Researcher: The target is a bacterial DUF2283 domain-containing protein, with this sequence: MAEKLIFKYDREADILHIDKCLPYAEQESEEMGDDVVARLNPHTNEIENLEVLFFSARLLRNELLELPVIAEFQFAGRQVSGLAGH

The starting antibody Fv, numbered sequentially along each chain, is: VH: QVQLVQSGGEVKKPGASVKVSCKASGYTYDDGFFSWVRQAPGQGLEWMGWIRTSNGETNYEQKFQGRVTMTTDTSTGTAYMELRSLTSDDTAVYYCARRITVKVTPRGQTREEVWGQGTTVTVSS VL: DIQLTQSPDSLAVSLGERATINCKSSQSLLSPFLTKIKLAWYQQKPGQPPKLLIYWASNRASGVPDRFSGSGSGTDFTLTISSLQAEDVAVYYCQQDYTGTWTFGGGTKVDIK

Backbone model:
């Protein structure tokens, strides 16, 4: 099932979090190379989160961030709020 | 410290159902998996299935498919396992368990497990 | 289905001597990401739930004495107790969680000779 990805930068740890779901304690972590760690559903082995370590150093080096996943972009649509009385 | 406390032992007649509870206390996990394992007297360990707490997704071992229902109540931190159409072959101790991956650093992880104390279910005529 | 075969069914070892328990899997337990071997070892004493000893084939769980070690790769795995103590009398199980289902080996009873 396609889900929106959530990106959060943890400034203290210098980690860019890329999440399909909230992290949970039973997830297992796997090294994916290039300072990328995946968090997996321990039962399906589905990647649910990516952690890009030392993220600020990549920005300083002006390097491409290559994630070890295959992706398809689909427009999720715009959320249109009710504007009556606005 | 996380603990799993199970409901008390039960005696059932063949054809009845049993529902065993497993309450997490101490540290609460909003998402995760409860696994259920049973052990007949003098026998080995037998996995029954798991349930994911956030969405109720289940995976049952083939031999229990159709006879078992696993549920959770997130407001109380309690998991349930119901086994129907009991026979004497279902006499066993039933355990719940959770696995936890503890991350000390982004790359450092260890695995811990918490098991309930077990619930004895006796099926006799 | 992944089958686990433990050997021997029972083992008697003199106090302070080495105990060796084998577990054979019907298929490789190396994760799809090729970093973790999805095999665990458990200790169970009468009237108690199982206790995790070893996870990912060779990692000792917290609080487990270093006389317990796990090894192996592919399909053949070993639990070793380097110097058997009286409190190590128990039944030992291997367990796999490679595909999201758990399979336990048949168990090995360890006694003092």
């Amino acid at each position: 099932m396609a889900e929106k990805l959530i990106f959060k930068y943890d400034r203290e740890a210098d980690i860019l979090h890329i999440d399909k779901c909230l992290p949970y304690a039973e997830q297992e972590s796997e090294e994916m190379g290039d300072d990328v760690v995946a968090r997996l559903n321990p039962h399906t082995n589905e990647i649910e989160n990516l952690e890009v370590l030392f993220f600020s150093a990549r920005l300083l080096r002006n390097e491409l961030l290559e994630l070890p996943v295959i992706a398809e972009f689909q427009f999720a649509g715009r959320q249109v709020s009710g504007l009556a009385g606005h | 410290q996380v603990q799993l406390v199970q409901s008390g032992g039960e005696v059932k007649k063949p054809g009845a159902s049993v529902k065993v509870s497993c309450k997490a206390s101490g540290y609460t996990y909003d998402d995760g998996f409860f696994s259920w394992v049973r052990q007949a007297p003098g026998q080995g360990l037998e996995w029954m299935g798991w349930i994911r707490t956030s969405n109720g997704e289940t995976n049952y071992e083939q031999k229990f498919q159709g006879r078992v229902t696993m549920t959770t109540d997130t407001s109380t931190g309690t998991a349930y396992m119901e086994l129907r159409s009991l026979t004497s072959d279902d006499t066993a101790v039933y355990y719940c368990a959770r696995r936890i991956t503890v991350k000390v650093t982004p790359r450092g992880q260890t695995r811990e497990e918490v098991w309930g104390q077990g619930t004895t279910v006796t099926v006799s005529s | 289905d992944i089958q686990l075969t433990q050997s021997p069914d029972s083992l008697a070892v003199s106090l302070g001597e080495r105990a060796t328990i084998n577990c054979k899997s019907s298929q490789s337990l190396l994760s799809p990401f090729l970093t973790k071997i999805k095999l665990a070892w458990y200790q169970q004493k009468p009237g108690q739930p199982p206790k995790l000893l070893i996870y990912w084939a060779s990692n000792r769980a917290s609080g487990v004495p270093d006389r317990f070690s796990g090894s192996g790769s592919g399909t053949d795995f070993t639990l070793t107790i380097s110097s058997l103590q009286a409190e190590d009398v128990a039944v030992y199980y291997c367990q796999q969680d490679y595909t999201g289902t758990w399979t336990f080996g048949g168990g090995t009873k360890v006694d003092i000779k």

Modeller: All the structures and binding outcomes here are computed predictions, and none is a measurement.

Researcher: What does VH K103A, in CDR-H3, do?

Modeller: Predicted affinity stays about the same. The lysine forms a salt bridge with target E51 but also lies against target R39, another positive charge. Alanine makes no lasting contact, so it may shed an attraction and a repulsion that roughly cancel. The starting design remains the current lead.

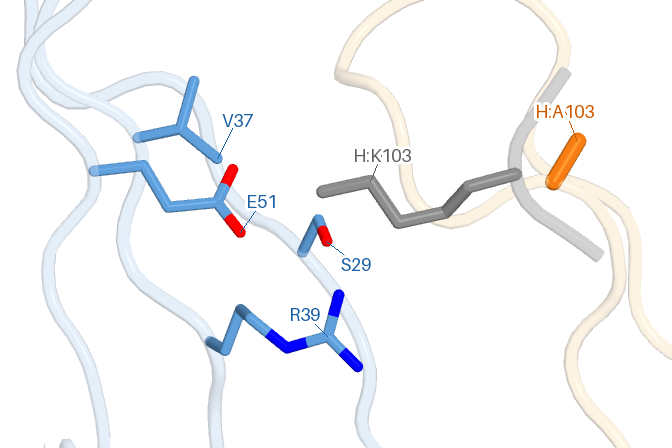
VH K103A near target S29, V37, R39 and E51, with the old side chain in gray, the new one in orange and target residues in blue. The close-ups each come from a single predicted structure, whose polar contacts are dashed; the discussion ignores those that don't recur across predictions.

Researcher: And VL T35V, in CDR-L1?

Modeller: There is no real change in predicted affinity. Threonine hydrogen-bonds to E30, on a target strand. Valine has a similar shape without the hydroxyl, and bonds to E30 through its backbone instead, as does neighbouring VL K36. The hydroxyl seems dispensable in this design, but the lead keeps it.

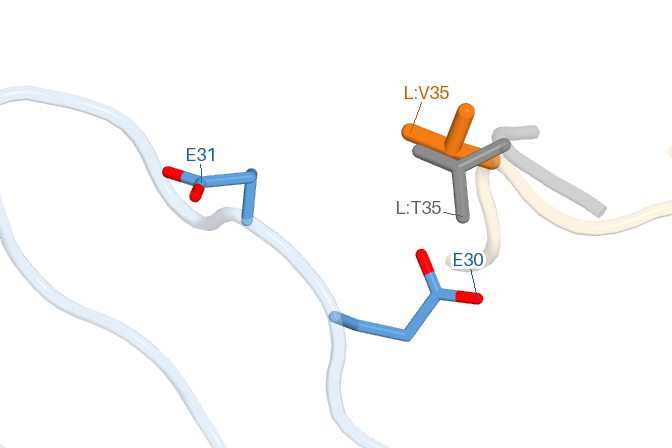
VL T35V beside target E30 and E31.

Researcher: How does VL T99Q fare in CDR-L3?

Modeller: It leaves predicted affinity essentially unchanged and is set aside. Both threonine and glutamine only graze target H43, so the longer polar side chain finds no new partner.

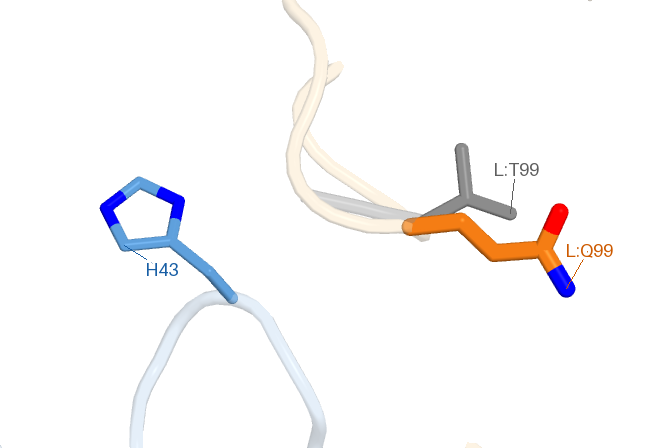
VL T99Q with target H43.

Researcher: What about the next residue along, with VL G100Q?

Modeller: Predicted affinity again holds level. Glycine makes a backbone-to-backbone hydrogen bond with target H43. Glutamine loses that bond and rests against T44 in the same target loop, apparently an even trade. Glycine stays in the lead.

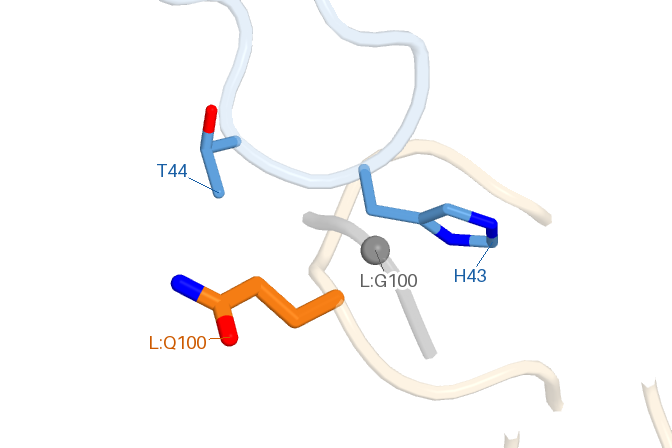
VL G100Q beside target H43 and T44.

Researcher: Does VH Y29F, in CDR-H1, make a difference?

Modeller: Not an appreciable one to predicted affinity, so it is not kept. Tyrosine lies against target A25, whereas phenylalanine has no persistent contact. That small patch of packing probably contributes little.

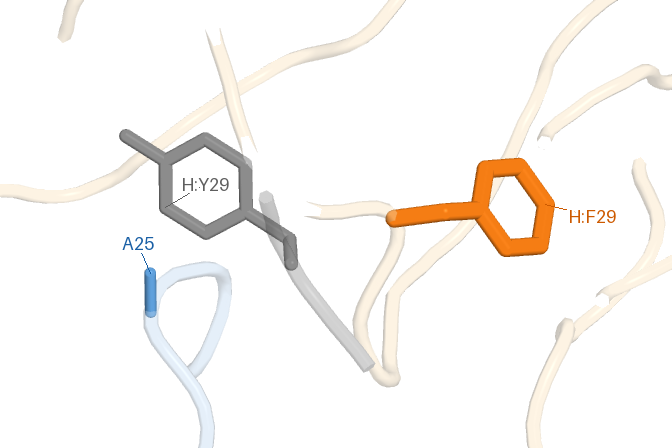
VH Y29F with target A25.

Researcher: What happens with VH I100L, in CDR-H3?

Modeller: The variant matches the current lead in predicted affinity. Isoleucine brushes target A25, and leucine settles against target E26. A hydrocarbon side chain cannot pair with glutamate's charge, which may be why the added contact brings little. We still have the starting design.

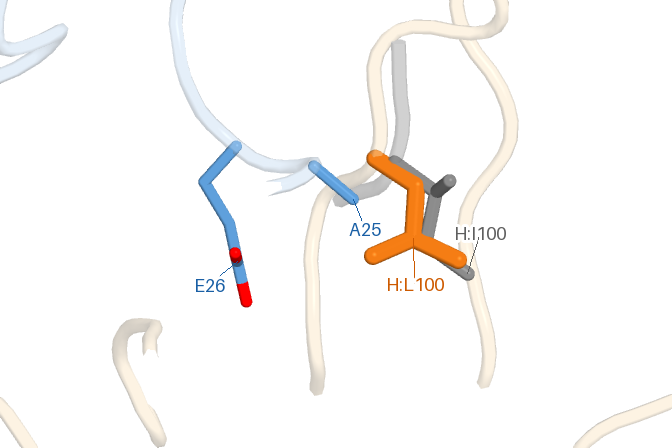
VH I100L near target A25 and E26.

Researcher: Back in CDR-L1, what does VL L34F do?

Modeller: Predicted affinity increases, and this variant becomes the current lead. Leucine has no stable contact with the target, but phenylalanine packs against target E30, L40 and N45. Its neighbour VL F33 meanwhile leaves target M32, L40 and I47, so the loop's contacts are redistributed.

Elsewhere, VL K36 gains a backbone hydrogen bond to target E30, VH T101 packs against target E26, and VH Q109 against target E28. The benefit may come from how the loop now sits as much as from the ring itself.

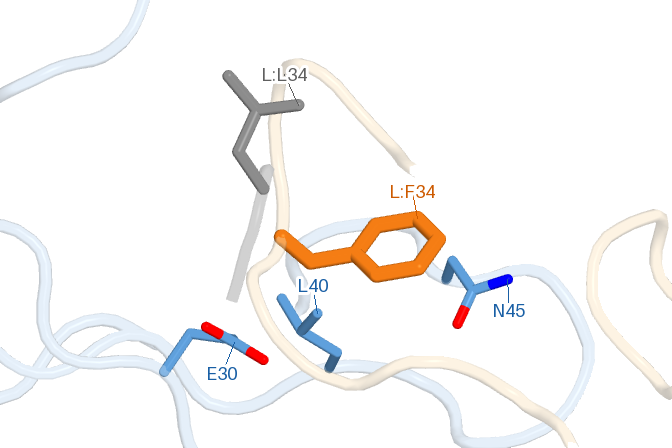
VL L34F with target E30, L40 and N45, the old binder overlaid on the new pose.

Researcher: With that in place, what about VL T35Y?

Modeller: Predicted affinity decreases, so threonine stays. In the current lead it holds target E30 through both backbone and side chain. Tyrosine keeps neither hydrogen bond, and VL F34 loses its contact with target N45. Since valine was tolerated in the starting design, the ring's bulk is a likelier problem than the loss of threonine's hydroxyl.

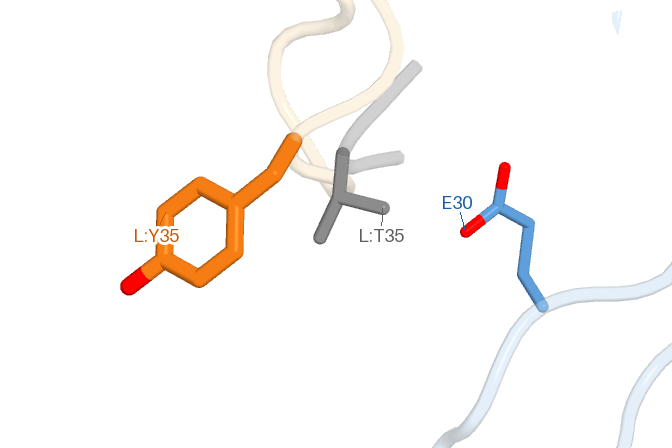
VL T35Y with target E30.

Researcher: How does VH I100L behave on this lead?

Modeller: As before, predicted affinity hardly moves, and the mutation is left out. This time both side chains merely skim target E26. The choice between these two isomers seems unimportant in either background.

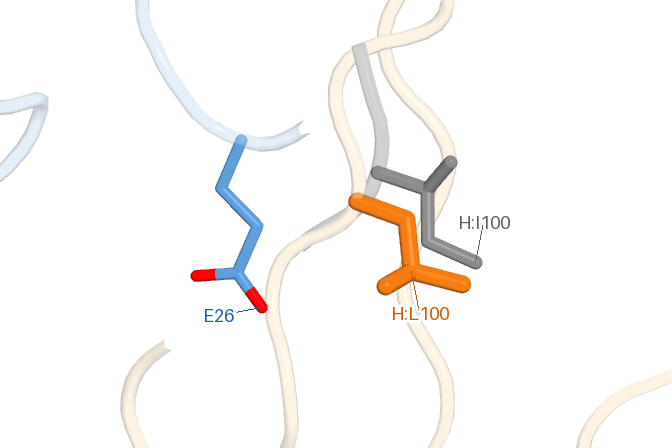
VH I100L with target E26, in the design carrying VL L34F.

Researcher: And VH R98N, at the base of CDR-H3?

Modeller: This variant shows a decrease in predicted affinity and is dropped. Arginine forms a salt bridge with E26, in a target loop. The shorter, neutral asparagine manages a hydrogen bond, but no charge pairing. Packing also disappears between VH T101 and target E26, VH Q109 and target E28, and VL W102 and target H43. A long, positive side chain plausibly suits this acidic stretch and helps seat the residues around it.

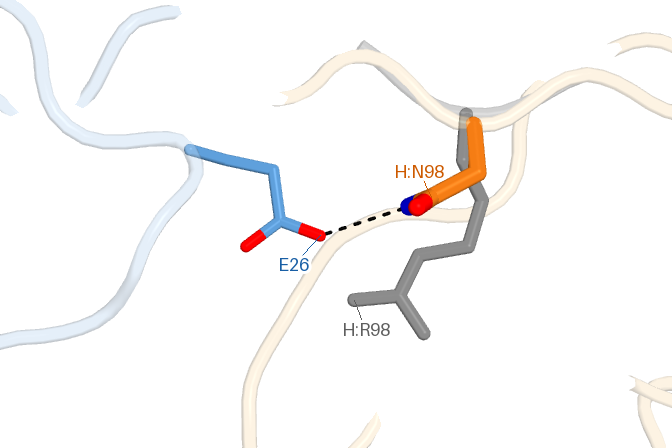
VH R98N with target E26.

Researcher: What comes of VH F33H, in CDR-H1?

Modeller: Predicted affinity is about equal to the lead's, which keeps phenylalanine. That ring lies against target Y24, N41, P42 and H43, while its backbone bonds to target E26. Histidine retains the backbone bond and the H43 contact, gives up the others, and both packs against and hydrogen-bonds to E26.

The VH R98 salt bridge also goes, without a net penalty this time. Perhaps histidine's new bond, along with VH R99 now lying against target E26, makes up for it.

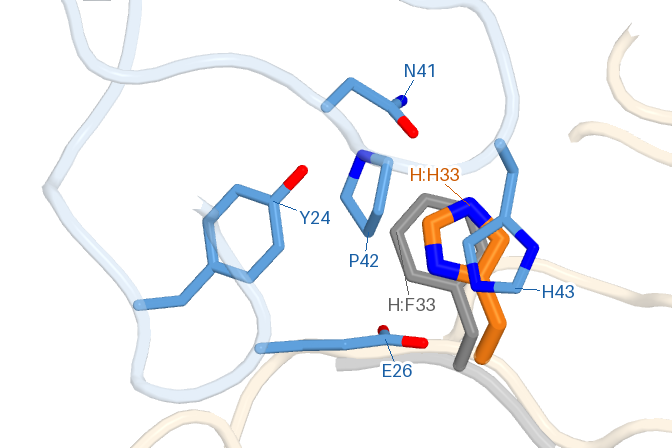
VH F33H among target Y24, E26, N41, P42 and H43.

Researcher: Further along CDR-H3, what does VH P106I do?

Modeller: It has no clear effect on predicted affinity and is not adopted. Proline and isoleucine both rest on L53, on a target strand. A nonpolar contact seems to serve here, with or without proline's rigid ring.

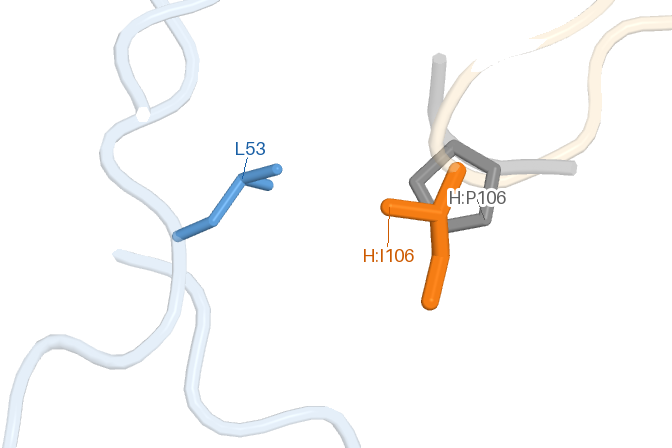
VH P106I with target L53.

Researcher: And next door, VH R107K?

Modeller: Predicted affinity stays roughly where it is. Arginine forms salt bridges with target E31 and D35 and packs against E31 and L53. Lysine preserves the packing and the D35 bridge, losing only the bridge to E31. Either long, positive side chain appears adequate, and the lead retains arginine.

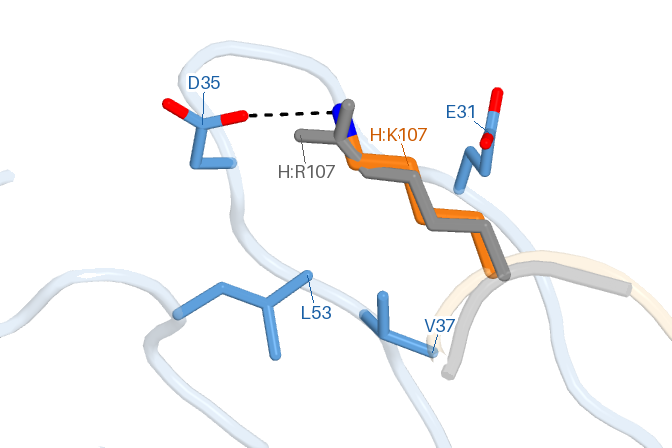
VH R107K near target E31, D35, V37 and L53.

Researcher: What about VH T101A, also in CDR-H3?

Modeller: No meaningful shift in predicted affinity follows, so the lead is unchanged. Threonine hydrogen-bonds to the target backbone at A25, E26 and Q27 and packs against E26, while alanine makes only glancing contact with A25 and E26. VH Q109 picks up a bond to the backbone of target Q27, which may compensate, but the contacts do not fully explain why so much can go at so little cost.

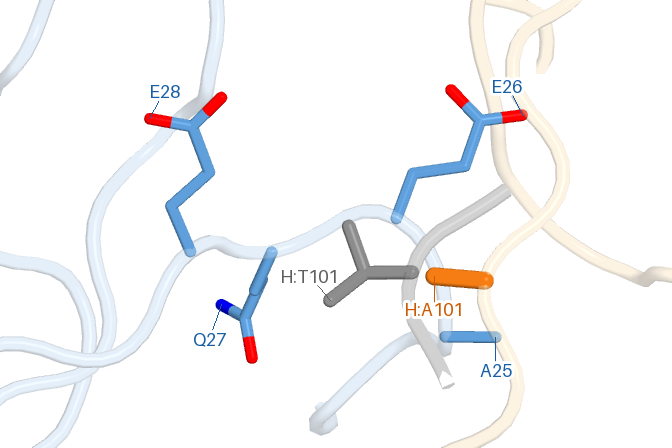
VH T101A beside target A25, E26, Q27 and E28.

Researcher: How does VL T35R do?

Modeller: Predicted affinity decreases, and the variant is discarded. Arginine keeps the backbone hydrogen bond to target E30, but loses threonine's side-chain bond and forms no salt bridge. VL K36 also loses its own bridge to E30. Together with the valine and tyrosine results, this suggests that the position suits a compact side chain, and that a large one disturbs the loop even when its charge complements the target.

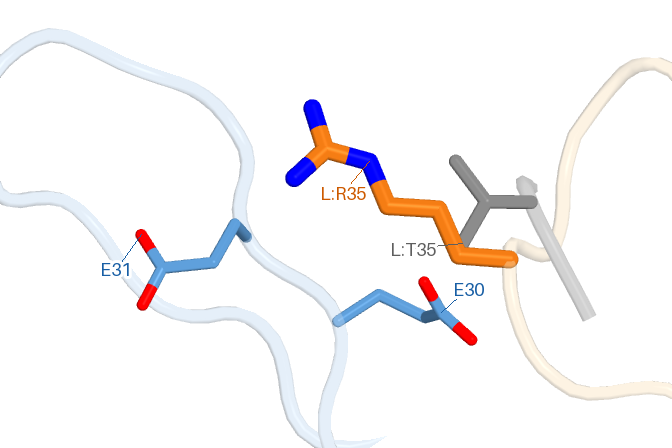
VL T35R beside target E30 and E31.

Researcher: What does VL F34V do?

Modeller: Predicted affinity is comparable to that of the lead, which keeps phenylalanine. Valine still packs against target E30 and N45, although it no longer reaches target L40, and VL Y98 loses a backbone bond to N45. So neither an aromatic ring nor the L40 contact appears essential. What phenylalanine and valine share, and the original leucine lacks, is contact with E30 and N45. Size alone cannot explain that, since leucine falls between them.

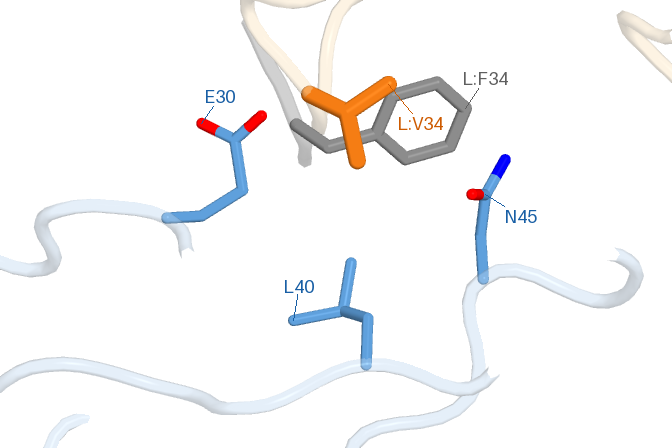
VL F34V with target E30, L40 and N45.

Researcher: And VL W102I, in CDR-L3?

Modeller: It brings an increase in predicted affinity and becomes the current lead. Tryptophan packs against target H43, which isoleucine scarcely reaches. However, VL D97 gains a hydrogen bond to H43 and VH R99 packs against target E26, while VH T101 loses its backbone-to-backbone bond with target A25. The gain looks indirect: removing the large ring may let the histidine settle beside a polar partner.

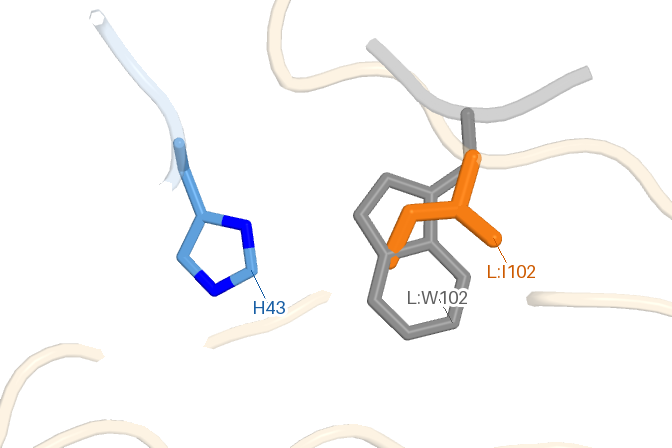
VL W102I with target H43.

Researcher: Which design is best overall?

Modeller: The one carrying VL L34F+W102I, with VH unchanged. Its predicted affinity shows a large increase over the starting design, though confidence in the modelled interface is only moderate. Its sequence is: VH: QVQLVQSGGEVKKPGASVKVSCKASGYTYDDGFFSWVRQAPGQGLEWMGWIRTSNGETNYEQKFQGRVTMTTDTSTGTAYMELRSLTSDDTAVYYCARRITVKVTPRGQTREEVWGQGTTVTVSS VL: DIQLTQSPDSLAVSLGERATINCKSSQSLLSPFFTKIKLAWYQQKPGQPPKLLIYWASNRASGVPDRFSGSGSGTDFTLTISSLQAEDVAVYYCQQDYTGTITFGGGTKVDIK

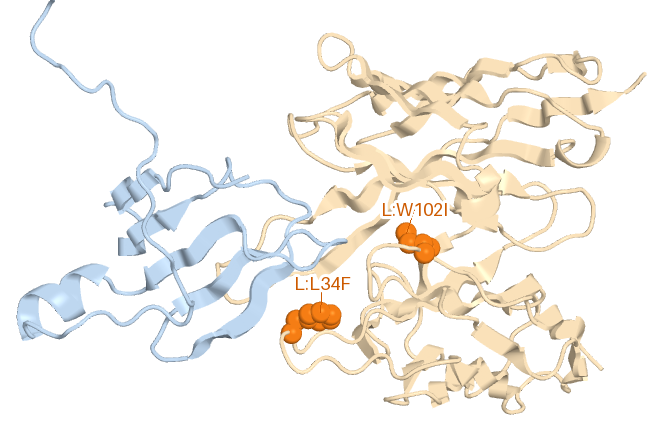
The whole final complex, with the target in pale blue, the binder in pale orange and the side chains that differ from the start as orange spheres.

Researcher: So what does this target want from a binder?

Modeller: The predictions favor positive and hydrogen-bonding side chains along its acidic surface. VH R98 pairs with target E26, VH R99 and VL K38 with E28, VL K36 with E30, VH R52 with E48, and VH R107 with E31 and D35. Lysine also serves at VH 107, while most of the other pairings are untested by mutation.

Around those charges, the models favor close packing. That means phenylalanine or valine at VL 34 against target E30 and N45, a compact residue at VL 35, and a nonpolar one at VH 106 on target L53. Target H43 is met by rings at VH 33 and VH 50 and by hydrogen bonds from VL D97 and the VL G100 backbone, with isoleucine preferred to tryptophan nearby at VL 102.

The predictions argue against bulky tyrosine or arginine at VL 35, and against trading VH R98 for a short, neutral asparagine. They also caution against judging a residue only by its own contacts, since both gains in predicted affinity come with changes among its neighbours.